Client: The target is a MarR family transcriptional regulator from Rhodobacterales.

Target sequence: MSLLVLEDFFPFHTRIFYRQVSSAVTRVYETRYGLKPYEWRTMVILGPDGEFTANEIVTKSSMDKVSVSRAITALKARKWILSKANKADGRSRLLRLSSAGKAVYDDLAPLMLEVERKLLSVYSEEEVAELRRLMAKLANQDSAKFIV

Starting binder: SAVEAAVAAVMRAPGMSRRDKLTEALDLVDERQDYLAEKGGPESRVEMRSLKRLQSRLVAQLKEVFRQ

In silico complex, binder last:
């Protein structure tokens, strides 16, 4: 007889791990700027020098099209991103951070890195390297390999 | 220039927070810079340099507001 015990189940452990990490990161940009996760992620994809279409943001972000569309709408309303005509493809527009959006990014980015440093401080340097290696090992597999 | 006068007017406007004033002023500068980049030419390049200096000052002020 097979018994699934949730607190011993690896996928549940990864959910708990994610919630701890995610809440620390989300708290910073949510309390300072009222940004939702998909909005901040969109700003990070664009970065200080990025210029991308909405479809390119979808591809780079692992977010669905609806979330990216909502993020673009919200960030435009706040005047934190700009759009311009895409000379290479007239059916799309290129998006980038505005100068105010870059200022928000410049304020948040070092805070995000400080949060990362604090989260990882529970580990030694060797433990961090091994953790990153092990996470990448699973993450880089073809999902089809795990279908039952 | 007309955009610099508009920026000055925004910065003097009553009833707006300093964060909102700086955001609106930077939006005016961003829009003008996009226009000048498309238009091109020596007059546009001269104005672009002036706007980059104004933009740098406004961004510095906005960053200061974020730290408060």
């Amino acid at each position: 007889m097979s018994l699934l015990v949730l607190e011993d189940f690896f996928p549940f452990h990864t959910r708990i791990f994610y919630r701890q990490v995610s809440s620390a990161v989300t708290r910073v940009y949510e309390t300072r700027y009222g940004l939702k996760p998909y909005e901040w992620r969109t700003m990070v994809i664009l970065g200080p020098d990025g210029e991308f279409t909405a479809n390119e943001i979808v591809t780079k972000s692992s977010m669905d099209k609806v979330s990216v569309s909502r993020a673009i709408t919200a960030l435009k309303a706040r005047k934190w991103i700009l759009s311009k005509a895409n000379k290479a493809d007239g059916r799309s527009r290129l998006l980038r951070l505005s100068s105010a959006g870059k200022a928000v990014y410049d304020d948040l980015a070092p805070l995000m890195l400080e949060v990362e440093r604090k989260l990882l401080s529970v580990y030694s340097e060797e433990e961090v390297a091994e953790l990153r290696r092990l996470m990448a090992k699973l993450a880089n597999q073809d999902s089809a390999k795990f279908i039952v | 220039s007309a955009v610099e006068a508009a920026v000055a007017a925004v910065m003097r406007a009553p009833g707006m927070s300093r964060r909102d004033k700086l955001t609106e002023a930077l939006d005016l500068v961003d829009e003008r810079q996009d226009y000048l980049a498309e238009k091109g030419g020596p007059e546009s390049r001269v104005e672009m340099r002036s706007l980059k200096r104004l933009q740098s000052r406004l961004v510095a002020q906005l960053k200061e507001v974020f730290r408060q």

Consultant: All structures and binding effects here are computer predictions, not laboratory measurements.

Client: In the binder's second helix, Asp27 forms a salt bridge with target Lys79. Does Asp27Phe strengthen predicted binding?

Consultant: Yes, greatly, and it becomes the best design so far. Phe27 lies against target Lys79 and Leu82, so nonpolar contact probably outweighs the lost charge pair. Binder Thr23 also gains contact with target Ala100, while binder Leu26 meets target Ser99 and binder Gln55 hydrogen-bonds to it.

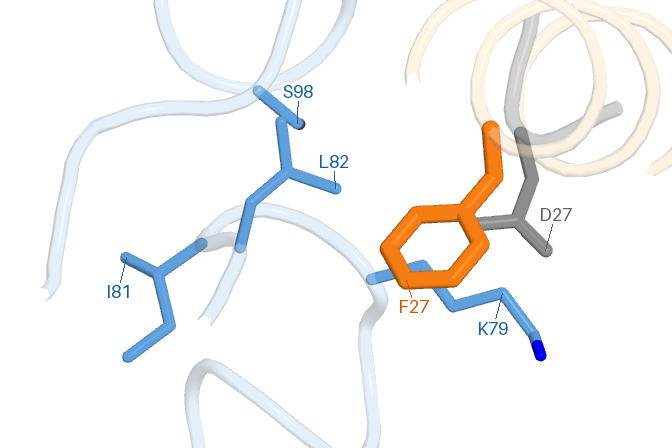
Asp27Phe near Lys79 and Leu82, with the old side chain gray, the new one orange and target residues blue. Here and below, any dashes link polar atoms that lie close in one sampled model; the discussion ignores those that don't recur across predictions.

Client: Weaker or stronger in the prediction: Gln55Trp, replacing that third-helix partner of target Ser99?

Consultant: Much weaker, with no reliable bound arrangement. Tryptophan probably cannot reproduce the hydrogen bond and may be too bulky. Gln55 stays.

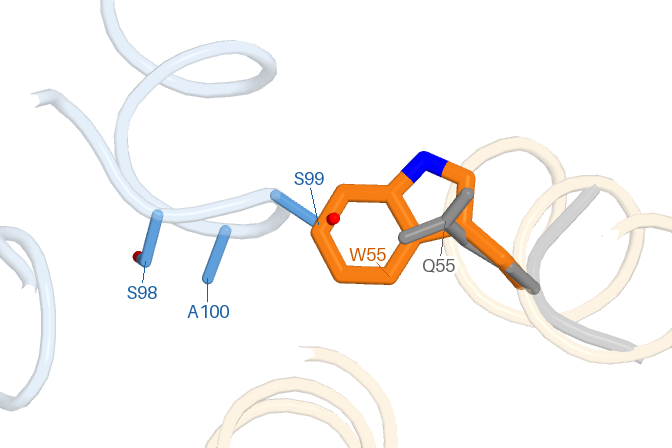
Gln55Trp overlaid on the earlier pose, near target Ser99.

Client: Binder Arg19 grazes target Arg32 and Tyr33, Glu31 grazes target Leu82, and Phe66 contacts target Tyr33, Ala103, Val104 and Asp107. I'm curious whether Arg19Phe, Glu31Lys and Phe66Ile together tighten the modelled hold.

Consultant: Yes, and all three carry forward. Phe19 meets target Tyr33 and Trp80, Lys31 still only grazes Leu82, and Ile66 keeps Ala103 and Asp107. Binder Leu62 gains target Ala103, while binder Leu26 loses Ala100. The new aromatic contact may help, but no swap can be credited alone.

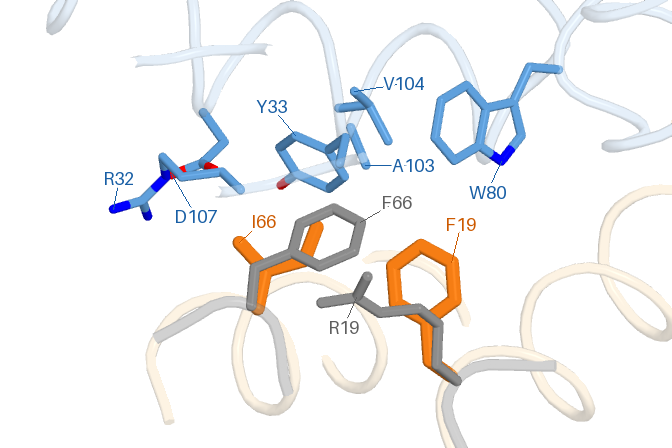
Arg19Phe and Phe66Ile near target Tyr33, Trp80, Ala103 and Asp107.

Client: Ala37, in the second helix, has no steady target contact. Does Ala37Ser improve predicted binding?

Consultant: No, it about matches the best design so far, which keeps alanine. Serine finds no lasting partner either.

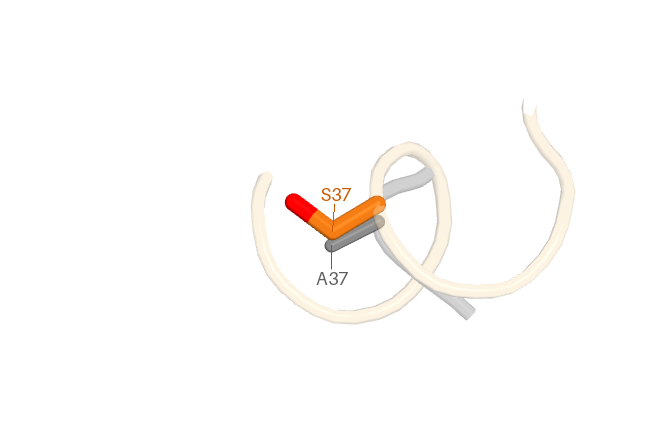
Ala37Ser, with no target residue close enough to draw.

Client: Binder Phe19 touches target Tyr33 and Trp80, Phe27 touches Lys79 and Leu82, and third-helix Lys63 touches Ala103 and pairs with Asp106. Weaker or stronger: Phe19Trp with Phe27Leu and Lys63Met?

Consultant: Much weaker in the prediction, so none is kept. Trp19 trades Tyr33 for target Val104, Leu27 keeps the same partners, and Met63 loses the salt bridge. This step cannot separate their effects.

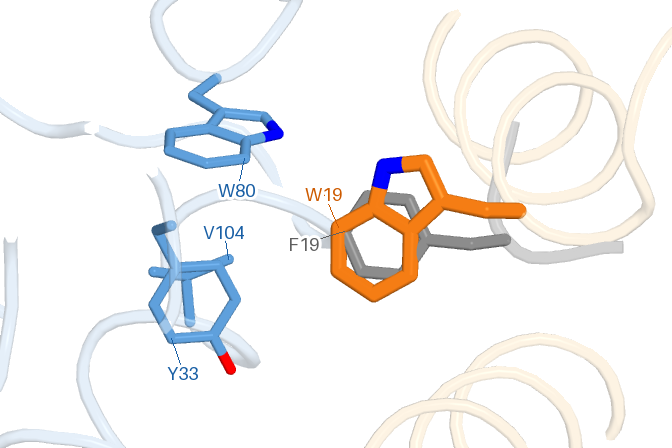
Phe19Trp near target Tyr33, Trp80 and Val104.

Client: Binder Leu62 rests on target Ala100 and Ala103. I wonder whether Leu62Met gives a firmer predicted grip.

Consultant: No, about as firm, so leucine stays. Met62 keeps only Ala100, and binder Lys63 also loses Ala103. Those contacts seem to have some slack.

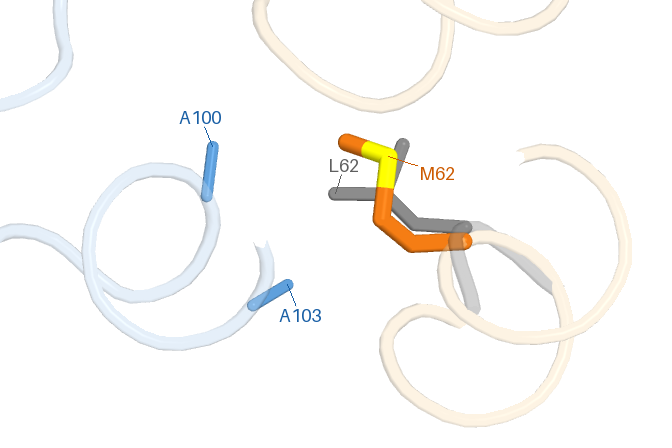
Leu62Met beside target Ala100 and Ala103.

Client: Binder Glu24 forms a salt bridge with target Lys79. Does Glu24Lys strengthen computed binding?

Consultant: No, it stays level, and Glu24 remains. Lys24 hardly reaches Lys79, suggesting that the bridge adds little and the like charges can stay apart.

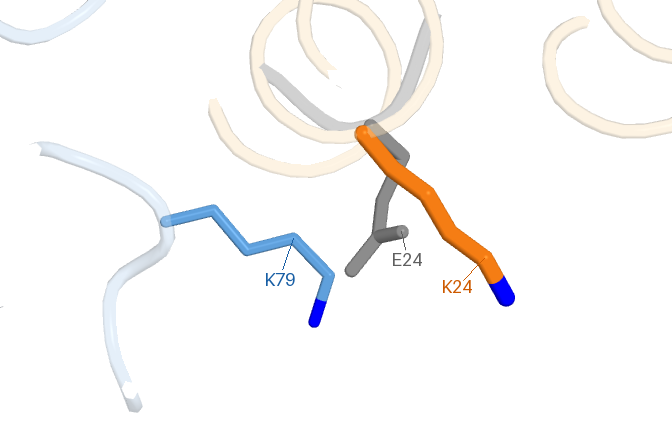
Glu24Lys beside target Lys79.

Client: Weaker or stronger in the model: Lys63His, at the binder's contact with target Ala103 and Asp106?

Consultant: Neither, and lysine stays. His63 touches Ala103 without bridging to Asp106, so that charge pair looks dispensable.

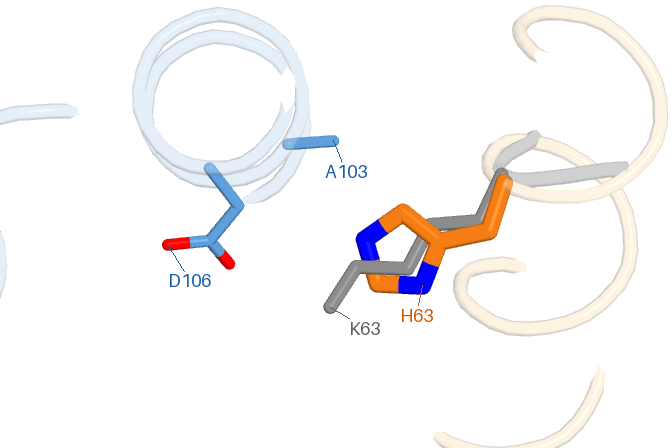
Lys63His near target Ala103 and Asp106.

Client: Second-helix Glu38 pairs with Lys87 in a target loop. I'd like to know whether Glu38Lys firms up the predicted hold.

Consultant: No, it is about as firm, and the swap is dropped. Lys38 has no steady contact, so this bridge also seems optional.

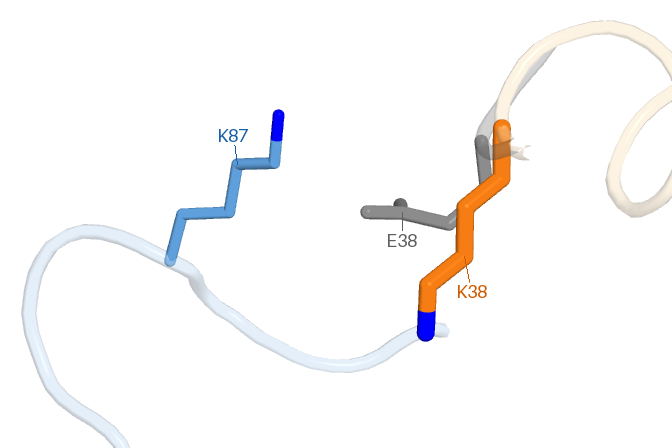
Glu38Lys near target Lys87.

Client: Binder Asp30 touches target Leu82, Ser98 and Ser99, hydrogen-bonding to Ser99's backbone and side chain. Phe19 contacts target Tyr33 and Trp80, and Leu62 contacts Ala100 and Ala103. Do Phe19Gly, Asp30Ser and Leu62Val strengthen predicted binding?

Consultant: No, it weakens sharply, with no dependable complex, and all are discarded. Each side chain shrinks, plausibly sacrificing packing or hydrogen bonds, but the blame cannot be divided.

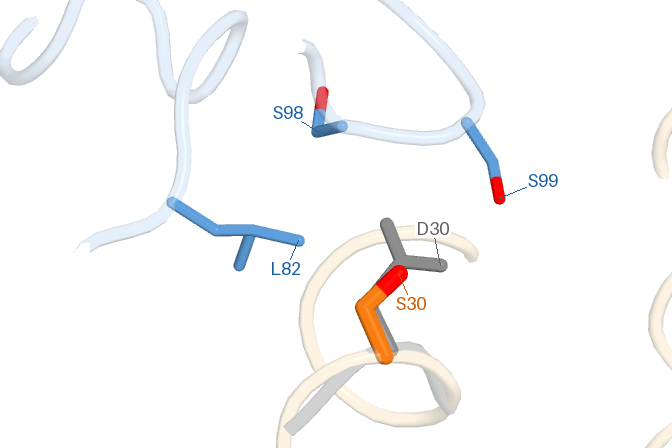
Asp30Ser overlaid on the earlier pose, near target Leu82, Ser98 and Ser99.

Client: Binder Leu26 leans on target Ser99. Weaker or stronger in the prediction: Leu26Ala?

Consultant: Neither, so Leu26 stays. Alanine only brushes Ser99, implying that leucine's bulk contributes little.

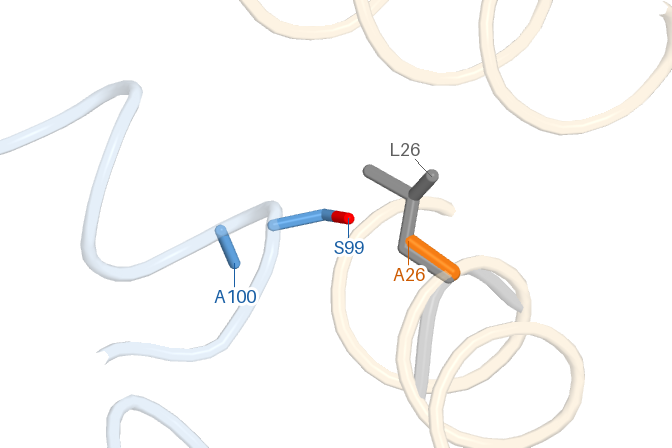
Leu26Ala near target Ser99 and Ala100.

Client: I'm curious whether Asp30Val alone, replacing the aspartate hydrogen-bonded to target Ser99, gives a firmer modelled hold.

Consultant: No, far less firm, with no convincing placement of the binder. Valine's side chain cannot accept hydrogen bonds, which suggests Asp30 is a polar anchor. It stays.

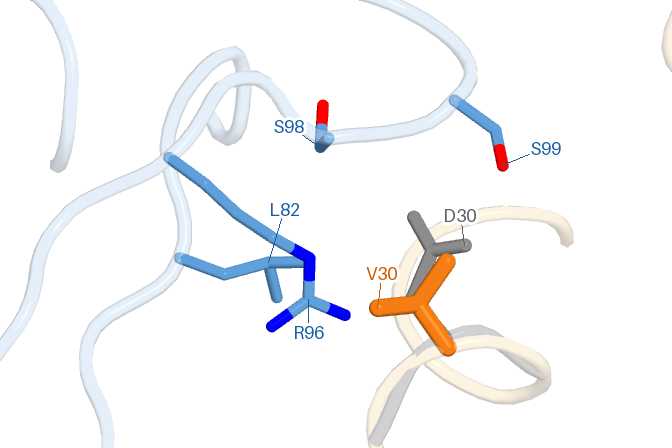
Asp30Val overlaid on the earlier pose, near target Leu82, Arg96, Ser98 and Ser99.

Client: Binder Lys31 skims target Leu82. Does Lys31Arg improve predicted binding?

Consultant: No, it matches the best design so far, and lysine remains. Arginine keeps the charge and the same marginal contact.

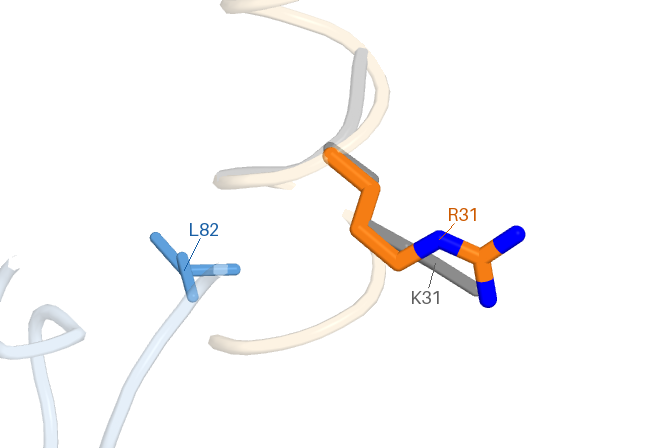
Lys31Arg near target Leu82.

Client: Binder Thr23 touches target Ala100, Leu26 touches Ser99, and Glu38 pairs with Lys87. Weaker or stronger: Thr23Ser with Leu26Phe and Glu38Arg?

Consultant: Much weaker in the model, which settles on no trustworthy complex, so none is kept. Since position 38 tolerates lysine, crowding by Phe26 or the loss of Thr23's methyl group seems likelier, though neither is isolated.

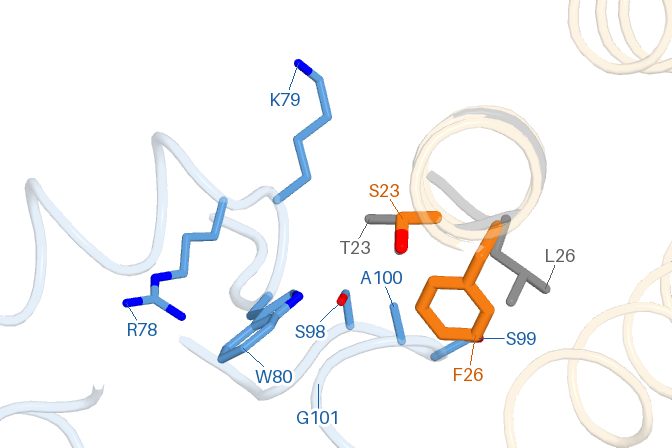
Thr23Ser and Leu26Phe overlaid on the earlier pose, near target Lys79, Ser99 and Ala100.

Client: Binder Phe27 lies against target Lys79 and Leu82. I wonder whether Phe27Tyr tightens the predicted grip.

Consultant: No, it is about as tight, and Phe27 stays. Tyrosine keeps both contacts, its hydroxyl apparently adding nothing.

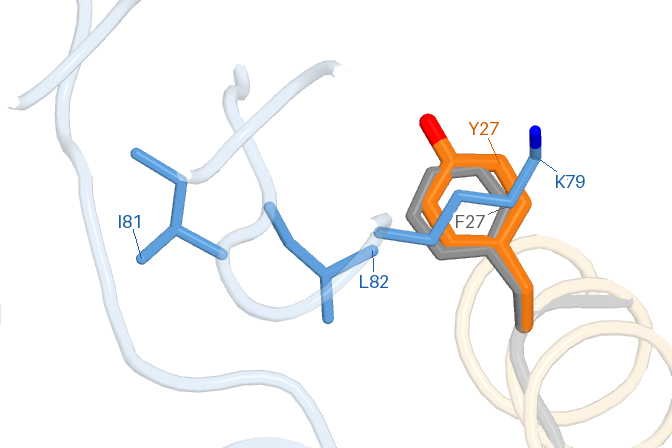
Phe27Tyr near target Lys79, Ile81 and Leu82.

Client: Does Phe27Leu alone, facing those same target residues, strengthen computed binding?

Consultant: No, it stays level, and phenylalanine is retained. Leucine reaches both, so nonpolar bulk seems to matter more than a ring. The earlier loss with this swap therefore probably involves Phe19Trp, Lys63Met or the combination.

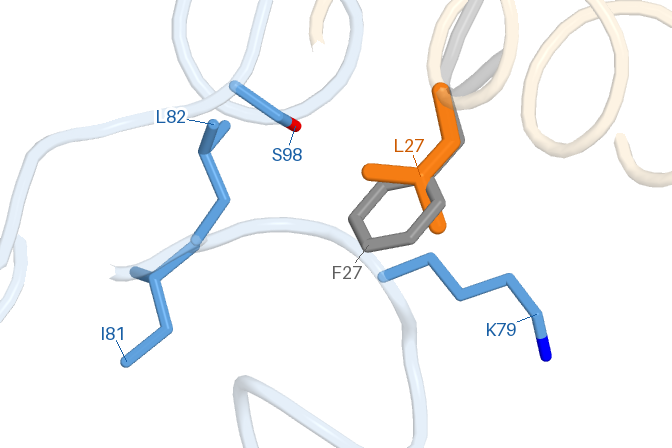
Phe27Leu near target Lys79 and Leu82.

Client: Weaker or stronger in the prediction: Lys63Glu, where the lysine touches target Ala103 and pairs with Asp106?

Consultant: Much weaker, with no reliable bound structure, so lysine stays. Histidine loses the bridge harmlessly, which points to repulsion between glutamate and Asp106.

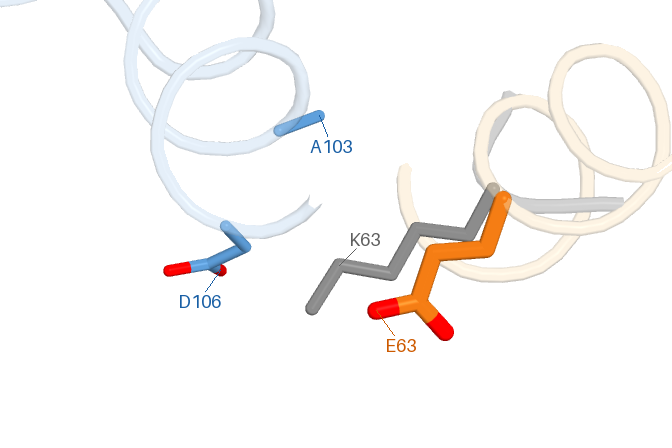
Lys63Glu overlaid on the earlier pose, near target Ala103 and Asp106.

Client: Binder Thr23 touches target Ala100, third-helix Val59 grazes Ser99, and Lys63 meets Ala103 and Asp106. I'm curious whether Thr23Trp, Val59Tyr and Lys63Arg firm up the modelled hold.

Consultant: No, it is far looser, with no credible docking, and all are dropped. Arginine preserves the charge, so crowding by the new rings is plausible but unproven.

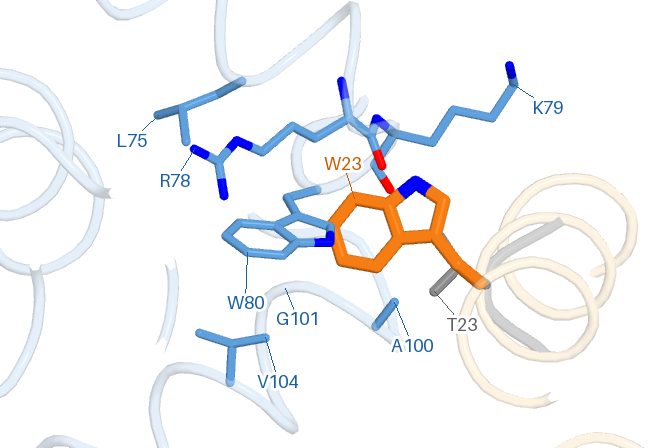
Thr23Trp overlaid on the earlier pose, near target Lys79, Trp80, Ala100 and Val104.

Client: Which design is best overall?

Consultant: The one carrying Asp27Phe, Arg19Phe, Glu31Lys and Phe66Ile. Its interface is confidently modelled, and it is predicted to bind far better than the start.

Final binder: SAVEAAVAAVMRAPGMSRFDKLTEALFLVDKRQDYLAEKGGPESRVEMRSLKRLQSRLVAQLKEVIRQ

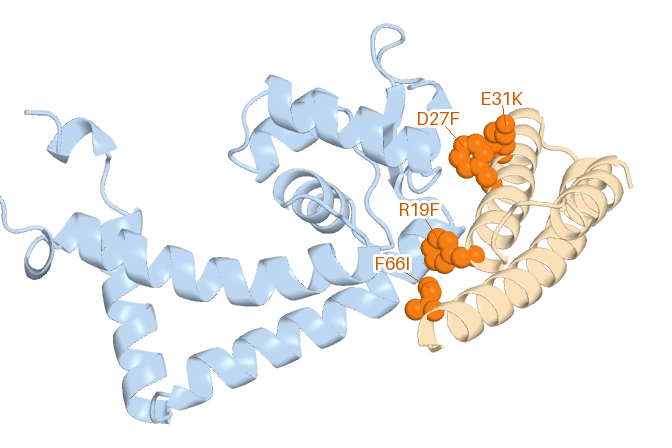
The final complex, with the target pale blue, the binder pale orange and changed side chains as orange spheres.

Client: What does this target want from a binder?

Consultant: The predictions favor hydrogen bonds to target Ser99, from binder Asp30 and Gln55, with nonpolar packing around them. Binder position 27 suits phenylalanine, tyrosine or leucine against target Lys79 and Leu82. Phe19 against target Tyr33 and Trp80, and Ile66 against Ala103, are favored as part of a group. Position 62 accepts leucine or methionine over target Ala100, and position 63 accepts lysine or histidine near Asp106.

The salt bridges from binder positions 24, 38 and 63 each look dispensable, while binder Asp34's bridge to target Arg96 is untested. The predictions argue against aspartate at 27, valine at 30, tryptophan at 55 and glutamate at 63. Large rings at 23, 26 or 59 also deserve caution, though they appear only in combined swaps.